Researcher: The target is a DUF1573 domain-containing protein from Chryseobacterium.

Target sequence: MKNLKITALLAVLAFSPFYANVFPTDNAPVVRMLADVTWKSESIDVGNIPQGKPKLIRFEFTNTSKKPIIIENVAPSCGCTTADYTKTPILPGKKGFVEASYNAASAGAFMKTVNVTTSDSKTPKTLTFKGTVVAS

Starting binder: SMAAVRAFRRFERVYRSGNYSLQEIKRRAREVLRPAERLVEADRDQSEQAKENRADIRFMAEEARQNKNAEHIRRYLQGIINIILQ

Folding the sequences together gives this model.
Amino acid sequence: MKNLKITALLAVLAFSPFYANVFPTDNAPVVRMLADVTWKSESIDVGNIPQGKPKLIRFEFTNTSKKPIIIENVAPSCGCTTADYTKTPILPGKKGFVEASYNAASAGAFMKTVNVTTSDSKTPKTLTFKGTVVAS
Amino acid sequence: SMAAVRAFRRFERVYRSGNYSLQEIKRRAREVLRPAERLVEADRDQSEQAKENRADIRFMAEEARQNKNAEHIRRYLQGIINIILQ
């Protein structure tokens, strides 16, 4: 019997099923999964809304990074939507918002977007709101 | 004191004109930052909110001084003024 099996035994213990039982702590992903920006929701369904009454849709995020975030641009997908947003820097741990005002002029189902450019990302974030305008 | 607020109004007039160099924007920004920082240094309120407000003003002042983007500088100054006026 050769000493080579002692080395193999160490490797076997490293891959044993007991290591799976020891390692399944579910708390580690939370720390590693924090992004620079954490949106409360990126898609909002407002359900049925009355025609001709403007609807406000508020998207909120938390700056989960250690650097300030500035909202540089907010671009709605249509002229039916205007947007407001946090104009001052969002410091680490603080909240910012983007708020769409949808005019609800056209009856029927809708799905609209707002593209948000922030100082922390080269790629715009797309926020979506949807629902159905009900004719009165 | 309203010295920071008056200086911010002067900064805003220059900024909105669209006719400025980065050097002029930074000079006008310092006119806001100095009185804001004097308010922070003179403030003796020991509440946790006041301590956080002073720390936020100091943070934004440093960021504004180092910034090369006129719109970003303006937004830091606005953040400082909002804290002063609350």
């Amino acid at each position: 019997m050769k000493n080579l099996k002692i080395t193999a035994l160490l490797a076997v213990l490293a891959f044993s099923p007991f290591y799976a039982n020891v390692f399944p702590t579910d708390n580690a992903p939370v720390v590693r999964m924090l992004a620079d920006v954490t949106w409360k929701s990126e898609s909002i369904d407002v359900g049925n809304i009355p025609q001709g009454k403007p609807k406000l849709i508020r998207f909120e995020f938390t700056n989960t990074s250690k650097k300030p975030i500035i909202i540089e641009n907010v671009a709605p997908s249509c002229g039916c939507t205007t947007a407001d947003y946090t104009k001052t820097p969002i410091l680490p741990g603080k909240k910012g918002f983007v708020e769409a005002s949808y005019n609800a002029a056209s009856a029927g189902a809708f799905m609209k977007t707002v593209n948000v450019t922030t100082s922390d990302s080269k790629t715009p974030k797309t926020l979506t709101f949807k629902g159905t305008v009900v004719a009165s | 004191s309203m010295a920071a607020v008056r200086a911010f109004r002067r900064f805003e007039r220059v900024y909105r004109s669209g006719n400025y160099s980065l050097q002029e924007i930074k000079r006008r920004a310092r006119e806001v930052l100095r009185p804001a920082e004097r308010l922070v240094e003179a403030d003796r309120d020991q509440s946790e909110q006041a301590k956080e407000n002073r720390a936020d003003i100091r943070f934004m002042a440093e960021e504004a001084r180092q910034n090369k983007n006129a719109e970003h500088i303006r937004r830091y100054l606005q953040g400082i003024i909002n804290i002063i006026l609350q």

Modeller: All the structures and binding outcomes here are predictions from modelled complexes, not measurements.

Researcher: Does E to R at binder position 52 give the target a stronger partner than the starting design?

Modeller: Yes, a far stronger one is predicted. E52 forms a salt bridge with target K94, whereas R52 makes no lasting contact. Losing a salt bridge does not explain the gain, but it suggests this one is dispensable. The variant becomes the template, the design that further substitutions build on.

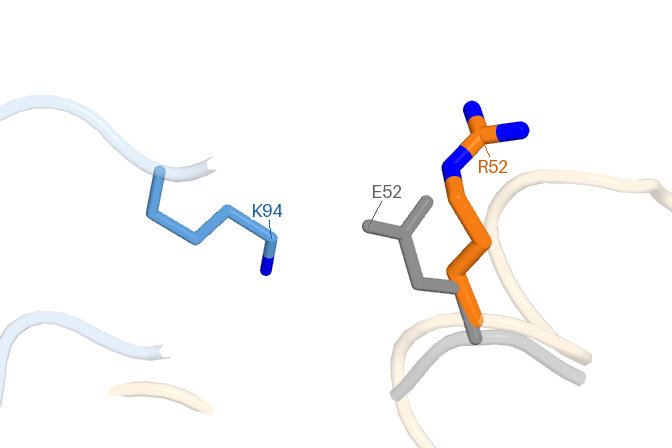
E to R at position 52 near target K94, with the old side chain gray, the new one orange and target residues blue. In every panel, a dashed line is a polar contact in that particular model; the discussion ignores those that don't recur across predictions.

Researcher: How does D to E at position 56 look for binding?

Modeller: Poor; predicted binding deteriorates sharply. D56, on the binder's third helix, rests against target L91 and pairs with target K94. With glutamate, the binder has no reliable placement. The charge is the same, so the extra methylene probably spoils the fit.

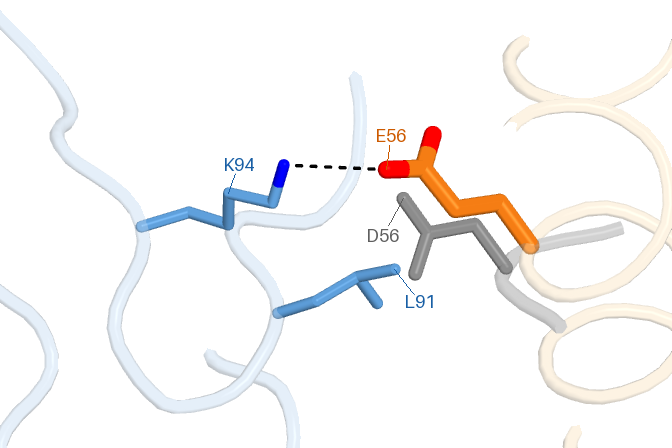
D to E at position 56, with target L91 and K94.

Researcher: Does R to K at position 75 undermine what the template already does well?

Modeller: No, it keeps pace in the predictions. On the binder's fourth helix, R75 lies against target I70 and P89 and hydrogen-bonds to the backbone of target I71. Lysine, also a long, positive hydrogen-bond donor, preserves these contacts although the binder shifts. With no gain, the template keeps arginine.

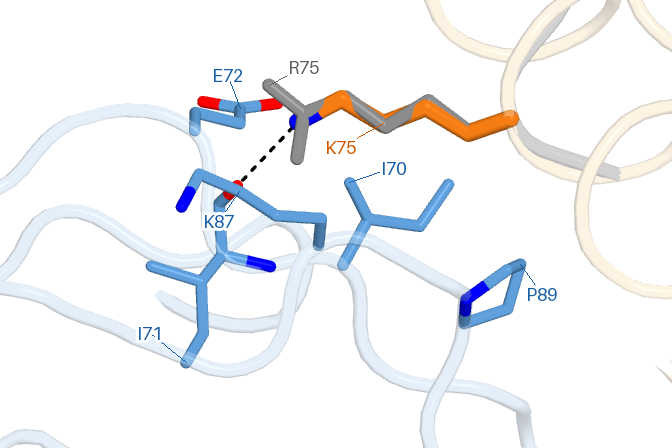
R to K at position 75, with the old binder overlaid on the new pose beside target I70, I71 and P89.

Researcher: Does G to R at position 79 make the binder stickier?

Modeller: No, it is predicted to be much less sticky. G79, on the fourth helix, only grazes target T88. Arginine presses against target T88 and P89, and the binder moves. More contact need not help: glycine may leave the room this helix needs to sit close.

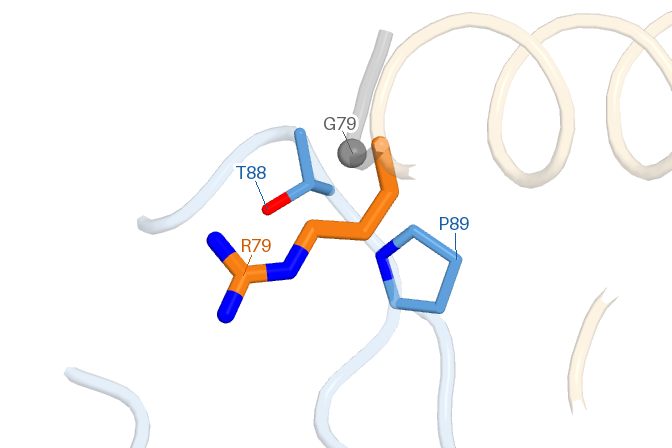
G to R at position 79, with target T88 and P89.

Researcher: Say what R to E at position 75 does to the interaction.

Modeller: It greatly loosens the modelled interaction, leaving no convincing docked arrangement. Glutamate is shorter and negative, and cannot donate the hydrogen bond that arginine and lysine both offer the backbone of target I71, which may account for the loss.

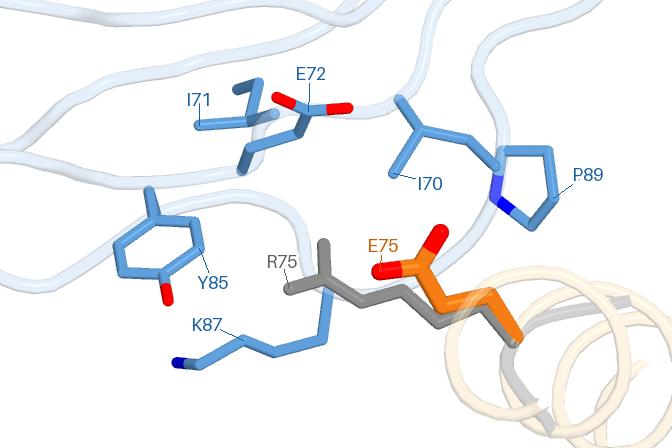
R to E at position 75, overlaid on the template's pose near target I70, I71, E72 and P89.

Researcher: Does Y to Q at position 76 give the target a stronger partner?

Modeller: No, the prediction is a far weaker one. Y76, on the fourth helix, covers target P68, I70 and P89, and with glutamine the binder's position becomes uncertain. That nonpolar patch probably suits a broad aromatic ring better than a flexible polar amide.

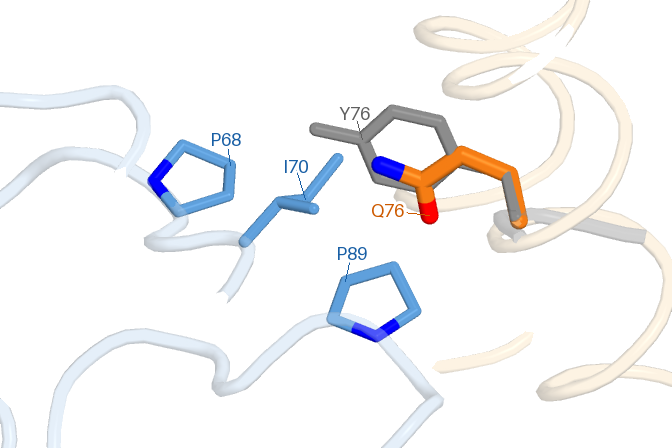
Y to Q at position 76, overlaid on the template's pose with target P68, I70 and P89.

Researcher: How does H to Y at position 72 look for binding?

Modeller: Unremarkable, with predicted binding about unchanged. Binder H72, on the fourth helix, touches target I70 and hydrogen-bonds to target E72. Tyrosine does both and adds packing against target E72 and S119. Either polar ring seems sufficient, and histidine stays.

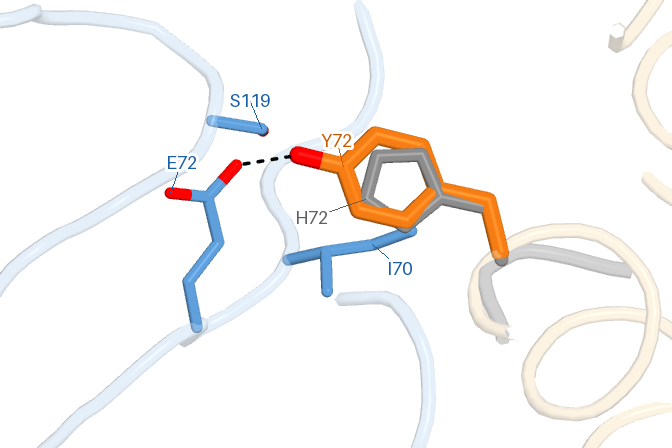
H to Y at position 72, with target I70, E72 and S119.

Researcher: Does R to E at position 9 undermine the template's hold on the target?

Modeller: No, computed binding keeps pace. This position is on the first helix, and neither residue has a persistent contact with the target, which probably explains why a charge reversal is tolerated. The template retains R9.

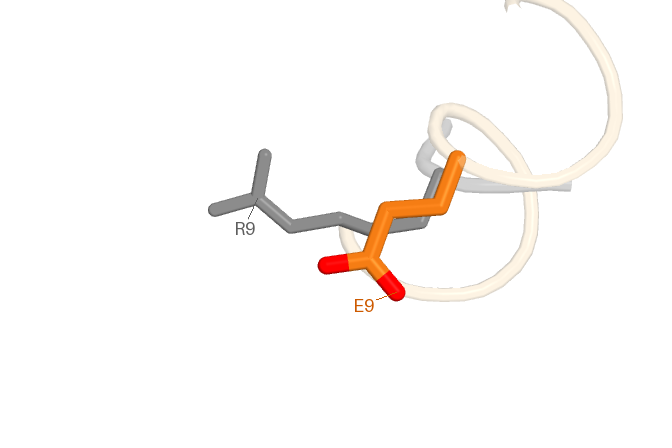
R to E at position 9, with no target residue close enough to draw.

Researcher: Does Y to E at position 76 make the binder stickier?

Modeller: No, far less sticky, by prediction. No dependable complex emerges once the ring over target P68, I70 and P89 is gone. Burying a carboxylate on that patch would mean shedding water without a compensating charge, a likely added cost.

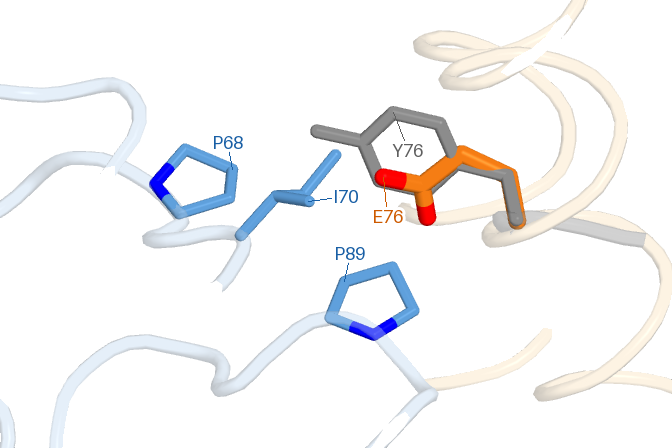
Y to E at position 76, overlaid on the template's pose with target P68, I70 and P89.

Researcher: Say what R to W at position 75 does to the interaction.

Modeller: It loosens the predicted interaction severely, and the binder finds no clear seat. Tryptophan has plenty of surface, but its rigid ring probably cannot fit by target I70 and P89 and reach the I71 backbone as slender, positive arginine and lysine do.

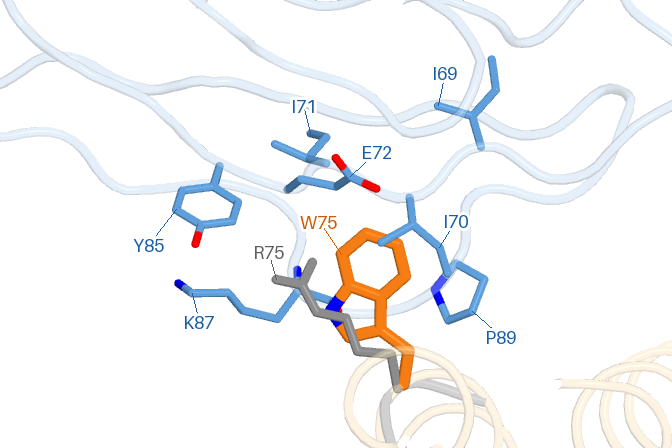
R to W at position 75, overlaid on the template's pose near target I70, I71, Y85 and P89.

Researcher: Would Y to S at position 76 give the target a stronger partner?

Modeller: No, a much weaker one is expected, with no trustworthy binding geometry. Serine looks too small to span target P68, I70 and P89. It has a hydroxyl, as tyrosine does, so together with glutamine and glutamate it points to the ring as the important feature.

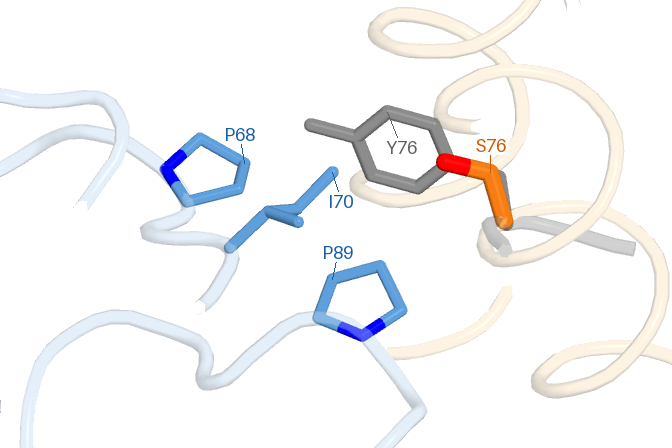
Y to S at position 76, with target P68, I70 and P89.

Researcher: How does F to V at position 59 look for binding?

Modeller: Unremarkable; modelled binding is about the same. F59, on the third helix, leans on target P68 and L91, which valine merely brushes. Binder Q78 also loses contact with target T88. These contacts appear to have some slack, though the template keeps F59.

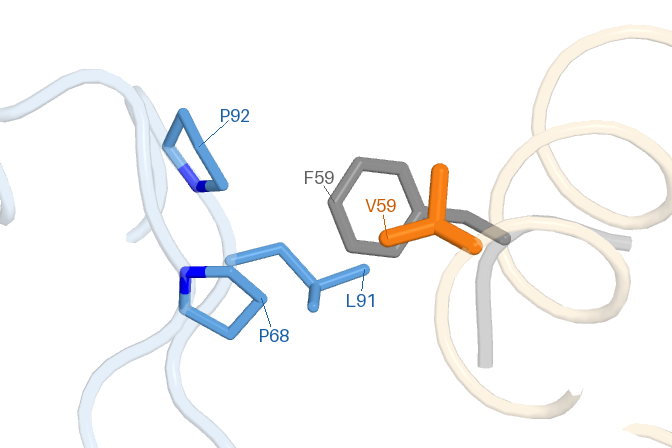
F to V at position 59, with target P68, L91 and P92.

Researcher: Does M to N at position 60 undermine what the template does well?

Modeller: Yes, it badly undermines predicted binding. M60, on the third helix, nestles against target L91, and with asparagine the docking is unresolved. A short polar amide is probably a poor replacement for a long, greasy side chain beside leucine.

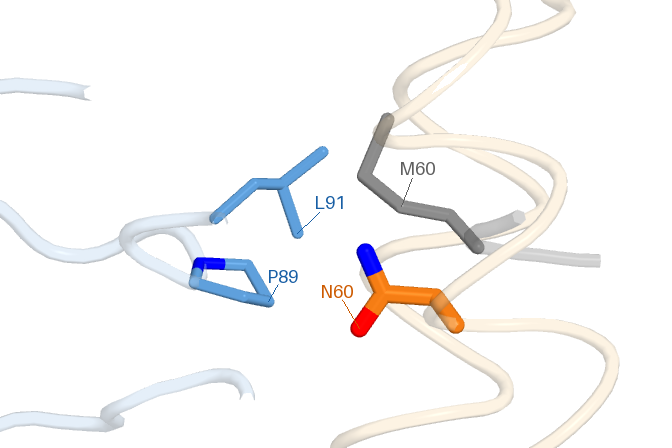
M to N at position 60, overlaid on the template's pose with target P89 and L91.

Researcher: Does N to S at position 82 make the binder stickier?

Modeller: No, less sticky in the predictions. At this fourth-helix position, both asparagine and serine only skim target T88, so the contacts do not explain the decline. N82 stays.

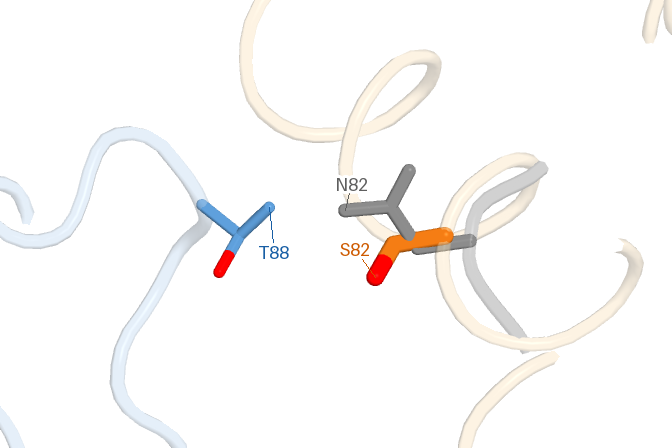
N to S at position 82, with target T88.

Researcher: Say what Q to K at binder position 66 does to the interaction.

Modeller: It tightens the predicted interaction greatly, and this variant becomes the template. Neither residue at this third-helix position steadily touches the target, but the binder repositions. Binder D56 and M60 gain contact with target P68, and binder F59 trades target L91 for K67. The salt bridge from binder D56 to target K94 disappears, as does the contact of binder E63 with target P68. The new seating may underlie the gain, though the contacts do not show why lysine brings it about.

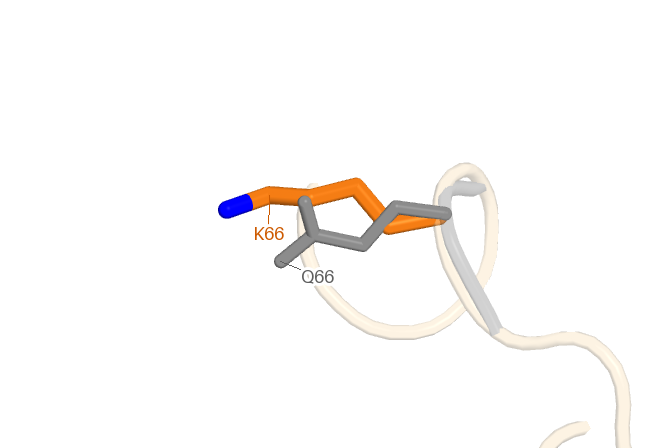
Q to K at position 66, with the old binder overlaid on the new pose and no target residue near enough to draw.

Researcher: Does F to Q at position 59 give the target a stronger partner than this template?

Modeller: No, a weaker one is predicted. Glutamine still lies against target K67 and P68, as phenylalanine does. Since valine is tolerated in the earlier template, nonpolar character may matter more than size against the proline ring and the lysine's hydrocarbon stem.

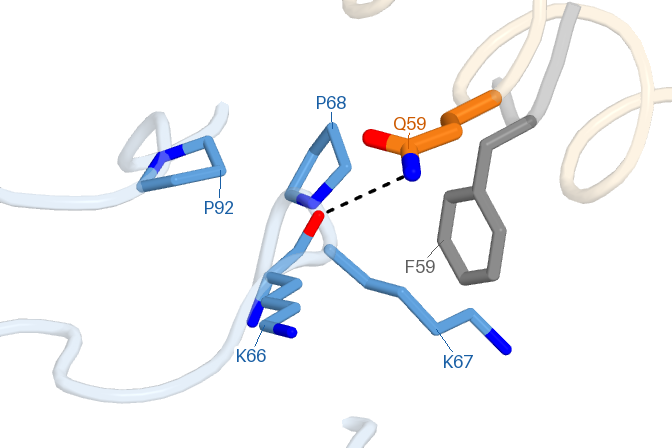
F to Q at position 59, with target K66, K67, P68 and P92.

Researcher: Which design is best overall?

Modeller: The one combining E to R at position 52 with Q to K at position 66. It is predicted to bind far better than the start, with a confidently modelled interface.

Final binder: SMAAVRAFRRFERVYRSGNYSLQEIKRRAREVLRPAERLVEADRDQSEQAKRNRADIRFMAEEARKNKNAEHIRRYLQGIINIILQ

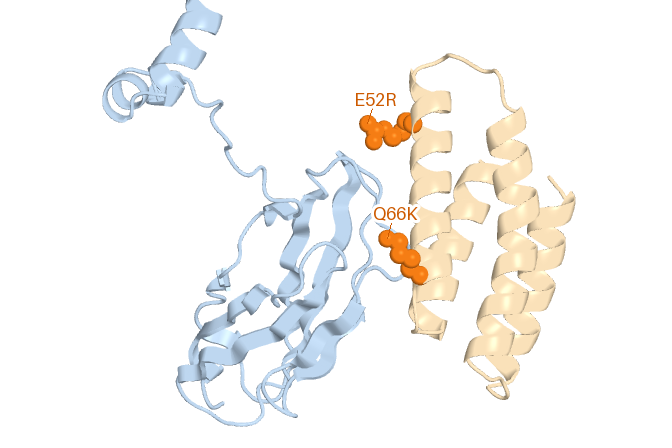
The final complex, with the target pale blue, the binder pale orange and the side chains changed from the start as orange spheres.

Researcher: What does this target want from a binder?

Modeller: The predictions favor nonpolar contact with the target's loop residues P68, I70, P89 and L91, supplied by the binder's third and fourth helices and supported by backbone hydrogen bonds.

On the third helix of the final design, M60 spans target P68, P89 and L91, and F59 meets target K67 and P68. Both positions seem to prefer nonpolar side chains. Binder D56 also touches target P68, and short aspartate is favored over glutamate, at least in the earlier template.

On the fourth helix, the predictions favor aromatic Y76 against target I70, and a polar ring at position 72, where histidine now hydrogen-bonds to the backbone of target E72. Position 75 suits a long, positive donor: arginine hydrogen-bonds to the target's I71 backbone and Y85, and lies along its Y85 and K87. Binder I83 adds contact with target L91, though no variant probes it.

Outside the direct contacts, binder R52 and K66 are favored, apparently for indirect effects. The predictions argue against a bulky arginine at 79, glutamate or tryptophan at 75, serine at 82, and polar, non-aromatic replacements at 59, 60 and 76.